Q: The target is vertebrate Regulator of microtubule dynamics protein 1, with this sequence: VFGKLTLFRRGIALSAVSYLGYEAFNLISHSAVVHASIKVEETIEQADYLYGSGETKKLYQLLIQHKTSEDAEILWRLARASRDLAQLSSTTAEEKKQLVYEALEYAKKALEKNESSFAVHKWYAICISDVGDYEGIKTKIANAYVIKEHFQKAIELNPKDATSIHLMGIWCYSFAEMPWYQSKIAAVLFATPPSSTYEEALRYFHKAEEADPNFYSKNLLLLGKTYMKLNNKKMALLWLTKAKDYPAHTEEDKQVQKEAVELLNSI

The starting nanobody, numbered sequentially along its chain, is: QLQLVESGGGLVQAGGSLRLSCTASGSAIAMGWFRQGPGKEREFVAVINVENGRTYYVDSVKGRFTISRDNAKNTLYLQMNSLKSEDTAVYYCAAQQSPNSLDFPYWGKGTRVTVSS

Modelled complex:
Amino acid sequence: VFGKLTLFRRGIALSAVSYLGYEAFNLISHSAVVHASIKVEETIEQADYLYGSGETKKLYQLLIQHKTSEDAEILWRLARASRDLAQLSSTTAEEKKQLVYEALEYAKKALEKNESSFAVHKWYAICISDVGDYEGIKTKIANAYVIKEHFQKAIELNPKDATSIHLMGIWCYSFAEMPWYQSKIAAVLFATPPSSTYEEALRYFHKAEEADPNFYSKNLLLLGKTYMKLNNKKMALLWLTKAKDYPAHTEEDKQVQKEAVELLNSI
Amino acid sequence: QLQLVESGGGLVQAGGSLRLSCTASGSAIAMGWFRQGPGKEREFVAVINVENGRTYYVDSVKGRFTISRDNAKNTLYLQMNSLKSEDTAVYYCAAQQSPNSLDFPYWGKGTRVTVSS
């Protein structure tokens, strides 16, 4: 392996006339190209390690050094890191607003660089959704259609990504919860919102669970909640119990367990 | 704090007419009528966009009810014609002041309409 690497570098170059000068020049030229490639790959590997370990601030500090990158894999991870930083309890309301708009800008750039990446579509839709707290109703309605489109594209590009399927389920659930008269009021005042059903949300939440069993405690909770909305107490009890019994490793898992218990007590 | 006061309810024979009024203490961007029949959940009846006059009606009242507004008097109206026994309900005026919400946070106390056979 080391020999092949050395031979490959020599195969790119070059003249044997000045071996010392040749070696120094080759190392500088190949080192610049190799360092750029290794730096991107090493940055992604380090980012994935920091993400998996929950080091949100360190992850953001690593990735923000690359904010001008042309690499879509860096850019969507930076969008994710910016969003995760925005969600920390220590982040002020002013900082949160800035970070969610920065995340959207990074996701936009990632989409421009690679429209064939499912992660790019997924994080673009998430980032558009996040800025909704700061947008008017007309813009939120327009963005709801864009969000659906990009979640559907992410699923098309990777049908086994349970998270993208889950997010499409949440989209359906959110519009199923909208009272029918609110939809008509929105149409009178602003624009026609999209519509969906609890049945459609249920299909997506099941598909997500089938794609990766027990991948996310919140998907288990939403299965239970969706069955409650459909007046299926038997299935609601089943899935809420699964959410309650899920091994909680994160603060979010603990919040899911708490809500599952509360809902089980209310049935 | 926007206050809404309904009036005009009463007892009326089936096939008859009634006009409800709702006086608002301030400006709104949308106003509407909701109703709650005996043992039923509150349901939407009609809405008007205060700025441009666009309206929408629930199908069960379309062609029989007309929502309108007198901007000078800050008063919302509901003209109810060809009344049926199923129109028996407490009618509530509701208002919305914010372009950032779809909820109607302001409600009157209601006016009762009873339609007799």

A: All the structures and binding effects discussed here are computed predictions, not measurements.

Q: What does R54V do to the binder?

A: Its predicted effect is neutral. Binder Arg54, in the CDR2 loop, donates a hydrogen bond to the backbone of target Ala187. A valine side chain cannot make that bond and only grazes target Val188. Since the mutant fares about as well without it, the bond seems to contribute little. The starting design remains the parent, meaning the best design so far, on which each mutant is built and against which it is judged.

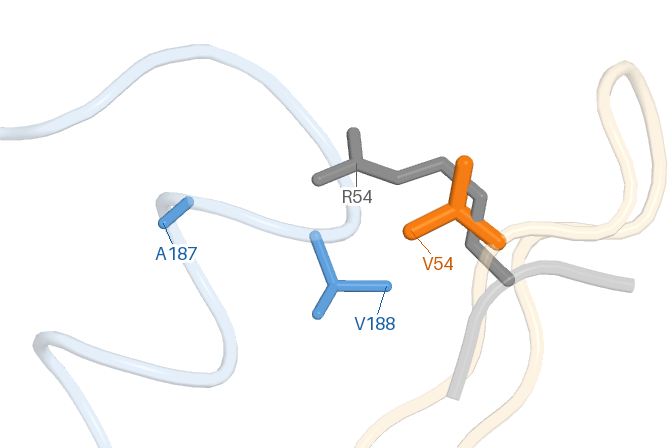
R54V near target Ala187 and Val188, with the old side chain in gray, the new one in orange and target residues in blue. The close-ups each come from a single predicted structure, whose polar contacts are dashed; the discussion ignores those that don't recur across predictions.

Q: How about S101E, in the CDR3 loop?

A: This is also predicted to be neutral, and the parent stays. Binder Ser101 lies at the fringe of the interface, just brushing target Ile137. Glutamate adds length and a negative charge, but the mutant cannot be placed reliably on the target, so there are no new contacts to interpret.

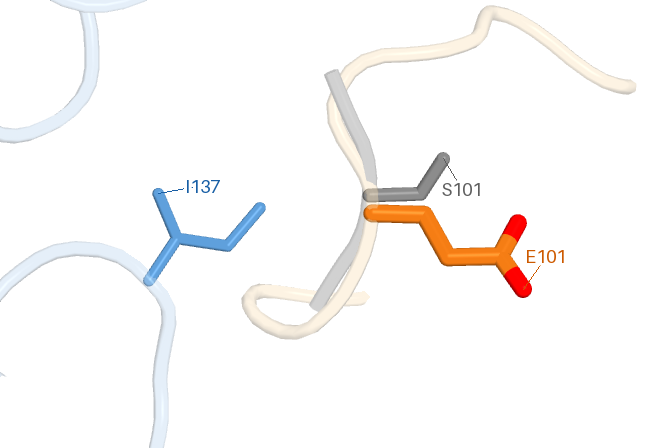
S101E beside target Ile137.

Q: And L102S, one residue along?

A: Here the predicted effect is negative. Binder Leu102 rests against target Ile137, Gln182, Ala186 and Phe190, a largely nonpolar patch. Serine is small and polar, so it probably cannot cover that surface as leucine does. This is an inference from the parent, because the mutant's position on the target is uncertain. Leucine is kept.

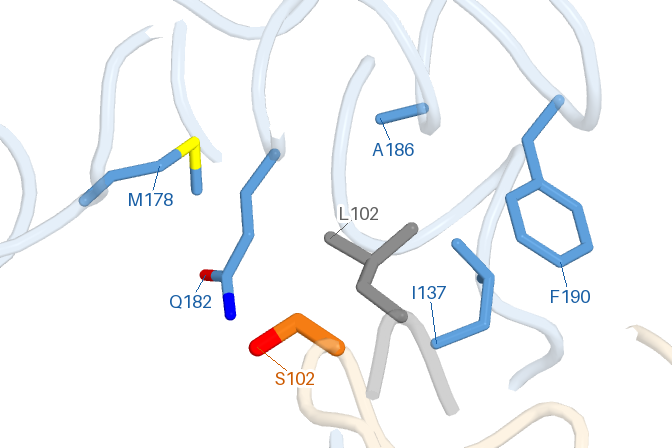
L102S among target Ile137, Met178, Gln182, Ala186 and Phe190.

Q: What happens with Y56D?

A: The predicted effect is strongly positive. Binder Tyr56, on the strand leaving CDR2, lies against target Lys184 and Val188. Aspartate gives up the valine contact but still sits against Lys184, and its carboxylate forms a salt bridge with the lysine's amino group. Pairing that charge appears to be worth much more than covering it with a ring. Binder Lys62 also ends up near target Lys184, a potentially repulsive arrangement that the aspartate may soften. This mutant becomes the parent.

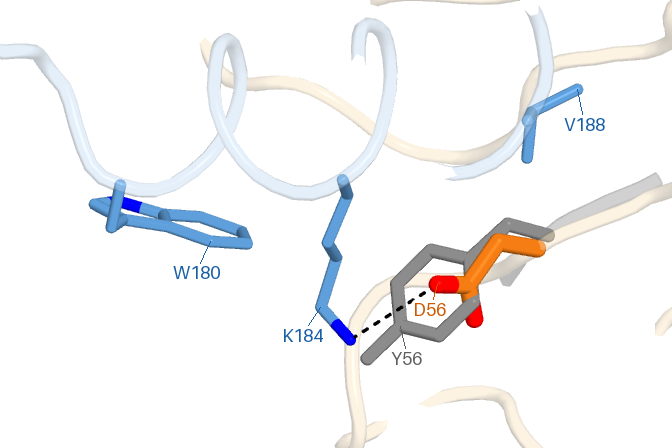
Y56D with target Trp180, Lys184 and Val188.

Q: With Asp56 in place, how does R54V fare?

A: Once more the predicted effect is neutral. The hydrogen bond from binder Arg54 to the backbone of target Ala187 is lost, while the valine now settles against target Val188. A nonpolar contact may be standing in for a polar one, or the position may simply matter little, which would fit both backgrounds. Arginine stays.

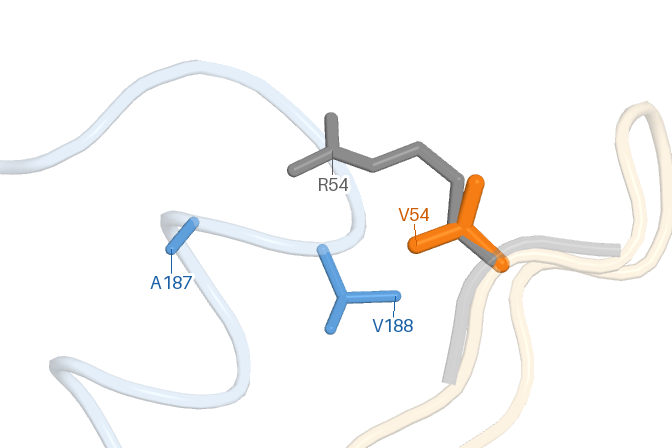
R54V in the Asp56 background, near target Ala187 and Val188.

Q: What does S101T give?

A: Essentially no predicted change. Threonine keeps the hydroxyl of binder Ser101 and adds a methyl group. Where serine skims target Ile137, threonine skims both Ile137 and Phe190, apparently burying too little extra surface to matter. The replacement is not carried forward.

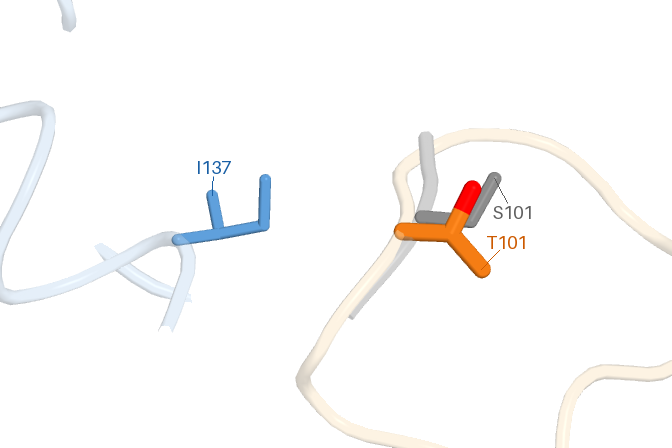
S101T next to target Ile137.

Q: What about F104L, toward the end of CDR3?

A: That replacement has a negative predicted effect. Binder Phe104 presses against Ile185 on a target helix, whereas leucine makes only glancing contact with target Gln182, and the binder shifts on the target. Binder Phe44 loses its packing against target Trp180 and Tyr181, as does binder Asn49 against target Leu189. New contacts form, from binder Ile29 to target Leu189 and from binder Phe34 and Arg42 to target Trp180, but they evidently do not compensate. The ring may help set the orientation of the whole binder, and the parent keeps it.

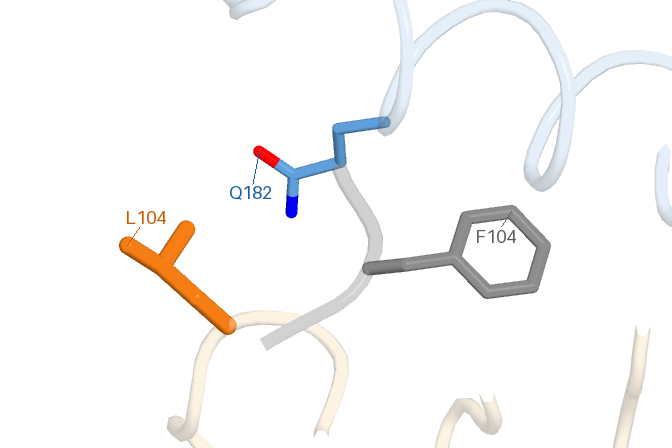
F104L near target Gln182, with the parent laid onto the mutant's pose.

Q: And F104V at the same position?

A: Its predicted effect is strongly negative. Valine also loses the contact with target Ile185 and scarcely reaches Gln182, and the binder moves again. Packing is lost between binder Phe44 and target Tyr181, binder Asn49 and target Leu189, and binder Asp56 and target Lys184. In exchange, binder Ile29, Phe34 and Asn49 meet target Leu189, Trp180 and Val188, respectively. Both leucine and valine are hydrophobic, so that property alone seems insufficient, and the shorter side chain costs more. The parent is unchanged.

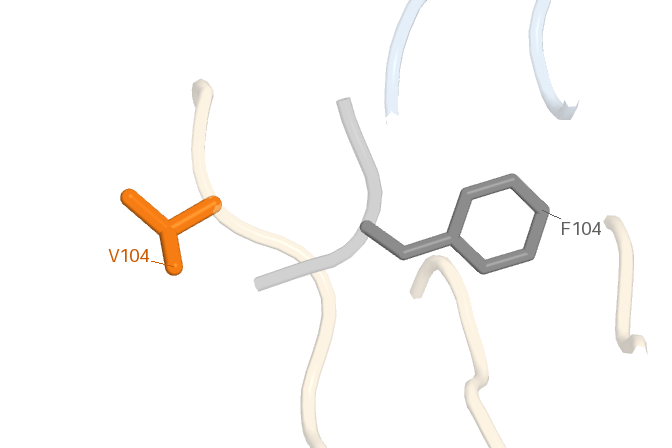
F104V, with the parent laid onto the mutant's pose and no target residue close enough to be drawn.

Q: How does F104Y compare with the parent?

A: It too is strongly negative in the predictions. Tyrosine retains the ring that meets target Ile185 in the parent, but adds a hydroxyl at its tip. No dependable arrangement of the complex emerges, so contacts cannot show why it fares badly. The hydroxyl may be crowded, or buried without a partner. Taken together, the replacements suggest that binder position 104 needs both the shape of phenylalanine and its nonpolar edge, and Phe104 stays.

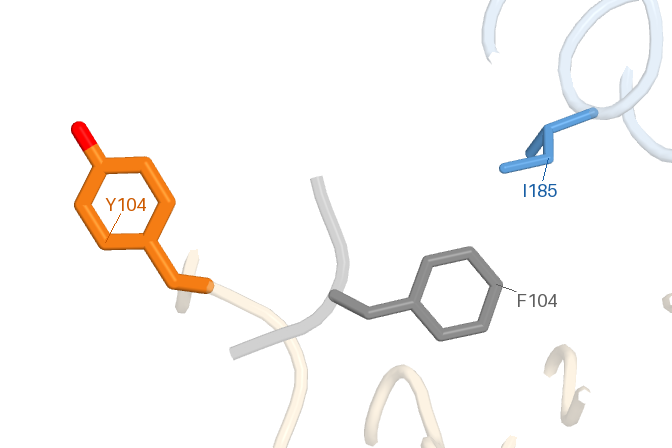
F104Y beside target Ile185, with the mutant laid onto the parent's pose.

Q: What does D103A do, next door?

A: The prediction is neutral. Binder Asp103 accepts a hydrogen bond from target Gln182, while alanine has no consistent contact with the target. Binder Pro99 also comes away from target Phe190, and binder Leu102 from target Gln182. These interactions seem dispensable. A hydrogen bond near solvent often brings little net benefit, because both partners can bond to water instead. The parent retains aspartate.

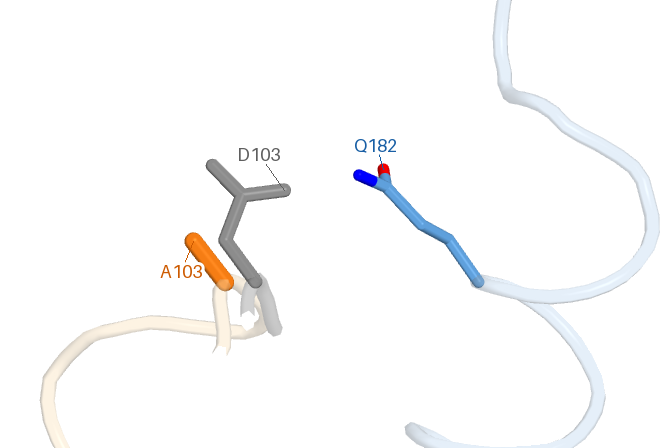
D103A beside target Gln182.

Q: And P99V, earlier in that loop?

A: No appreciable effect is predicted. Like binder Pro99, valine lies against target Phe190, and it also makes a backbone-to-backbone hydrogen bond with target Ile137. Either compact, nonpolar side chain seems to suit the aromatic surface, though the contacts do not explain why the added bond brings no advantage. Proline is kept.

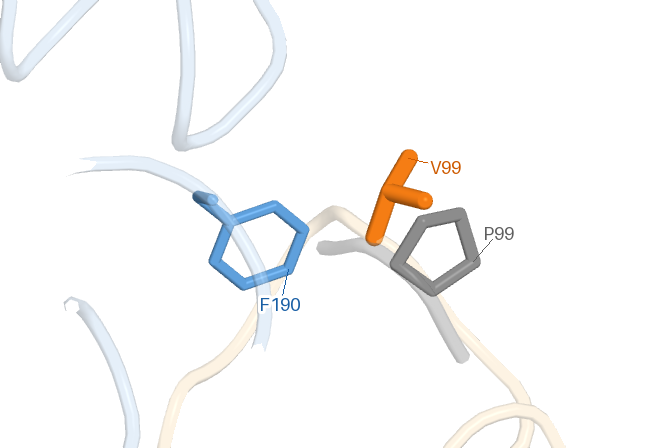
P99V next to target Phe190.

Q: What comes of L102V?

A: A neutral predicted effect. In this parent, binder Leu102 contacts target Gln182, Ala186 and Phe190. Valine keeps those partners and adds target Ile185, although binder Pro99 loses its contact with target Phe190. Set beside the earlier serine mutant, this suggests that nonpolar character matters more at position 102 than exact length. Leucine remains in the parent.

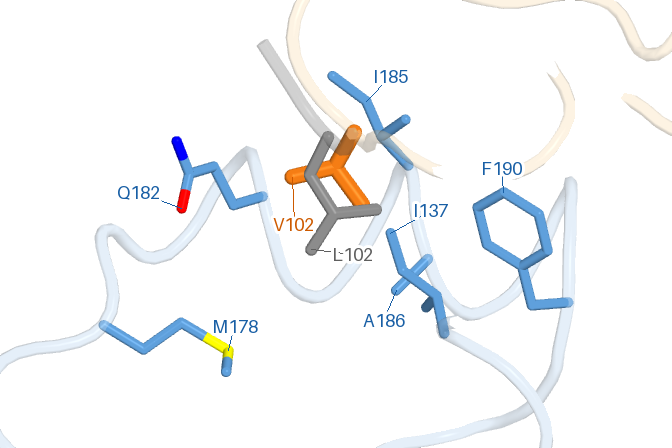
L102V among target Ile137, Met178, Gln182, Ile185, Ala186 and Phe190.

Q: How does N100Y turn out?

A: The predicted effect is positive. Binder Asn100, in CDR3, only just reaches target Gly136 and Ile137. The larger tyrosine lies against Glu135 and Gly136 in a target loop. Glycine has no side chain to shield its backbone, which plausibly gives a flat ring a good surface to rest on. Elsewhere, binder Ile29 gains a contact with target Phe190 as binder Pro99 loses its own. The mutant, carrying Y56D/N100Y, becomes the parent.

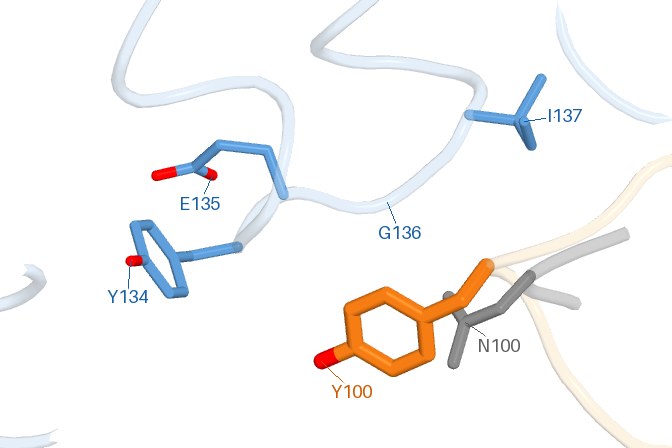
N100Y with target Tyr134, Glu135, Gly136 and Ile137.

Q: What about A30G, in CDR1?

A: This replacement is positive in the predictions. Binder Ala30 sits against target Leu189, and glycine, lacking the methyl group, hardly meets it. Binder Val47 and Gln96, however, now close onto that leucine, so removing the methyl may let it nestle further into the binder. Target Gln182 loses its packing with binder Leu102 and its hydrogen bond with binder Asp103, the same interactions that seem dispensable in the D103A mutant. The parent is now A30G/Y56D/N100Y.

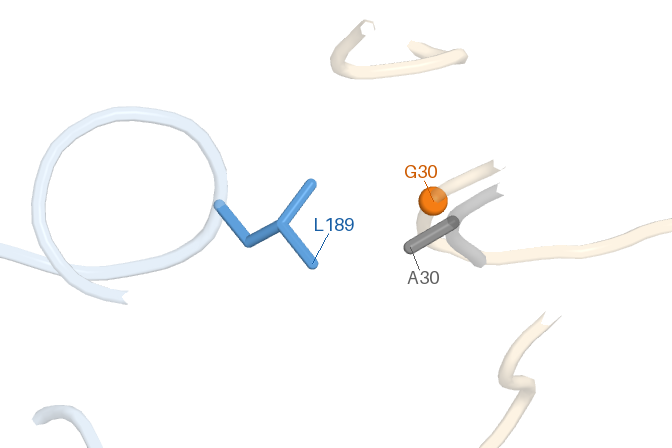
A30G beside target Leu189.

Q: And Q96I, near the start of CDR3?

A: Its predicted effect is neutral. Binder Gln96 rests against target Leu189, whereas isoleucine makes only light contact with target Ile185 and Leu189. Isoleucine is more hydrophobic, but it is shorter and branches close to the backbone, so a looser fit may cancel any benefit. Glutamine stays.

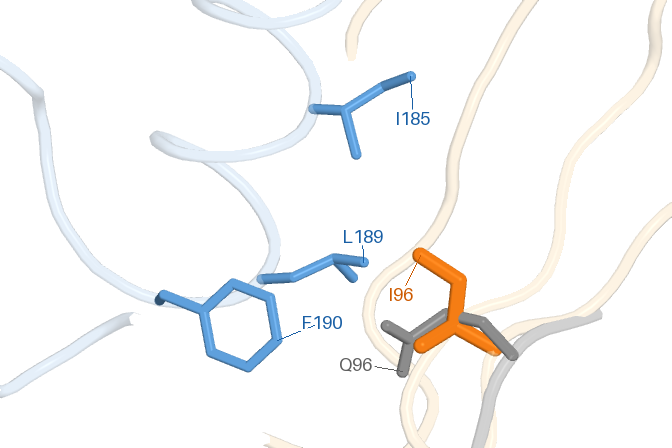
Q96I near target Ile185, Leu189 and Phe190.

Q: Which design is best overall?

A: A30G/Y56D/N100Y. Relative to the start, its predicted effect is strongly positive, and its interface is modelled with confidence. Its sequence is: QLQLVESGGGLVQAGGSLRLSCTASGSAIGMGWFRQGPGKEREFVAVINVENGRTDYVDSVKGRFTISRDNAKNTLYLQMNSLKSEDTAVYYCAAQQSPYSLDFPYWGKGTRVTVSS

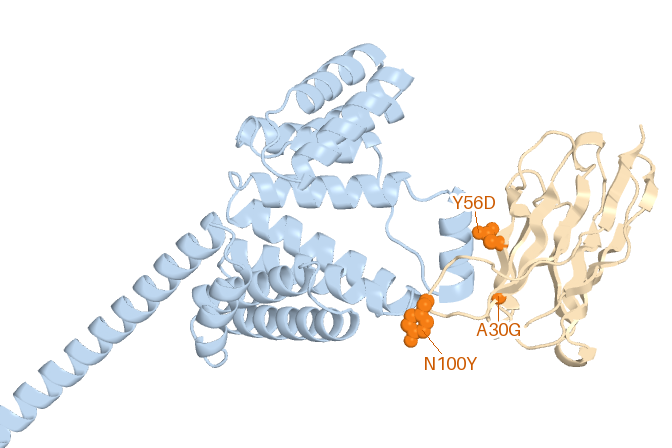
The whole final complex, with the target in pale blue, the binder in pale orange and the A30G/Y56D/N100Y replacements as orange spheres.

Q: What does this target want from a binder?

A: The predictions favor nonpolar cover for the target's helical surface from Trp180 to Phe190. In the best design, binder Phe44 meets target Trp180, Tyr181 and Ile185, with binder Val58 also on Trp180. Binder Val47 covers target Ile185, Val188 and Leu189, and binder Asn49 hydrogen bonds to the backbone of target Val188. None of these binder positions is varied, so their importance is inferred from the structure alone.

Among the varied positions, the predictions favor aspartate at 56 to pair with target Lys184, phenylalanine at 104 against target Ile185, and leucine or valine at 102 by target Ala186 and Phe190. They also favor tyrosine at 100 over target Glu135 and Gly136, and glycine at 30, which seems to leave room for target Leu189. Binder positions 54, 96, 99, 101 and 103 tolerate the replacements tried without gaining from them. The changes to avoid, on these predictions, are a small polar residue at 102 and either a smaller aliphatic side chain or an added hydroxyl at 104.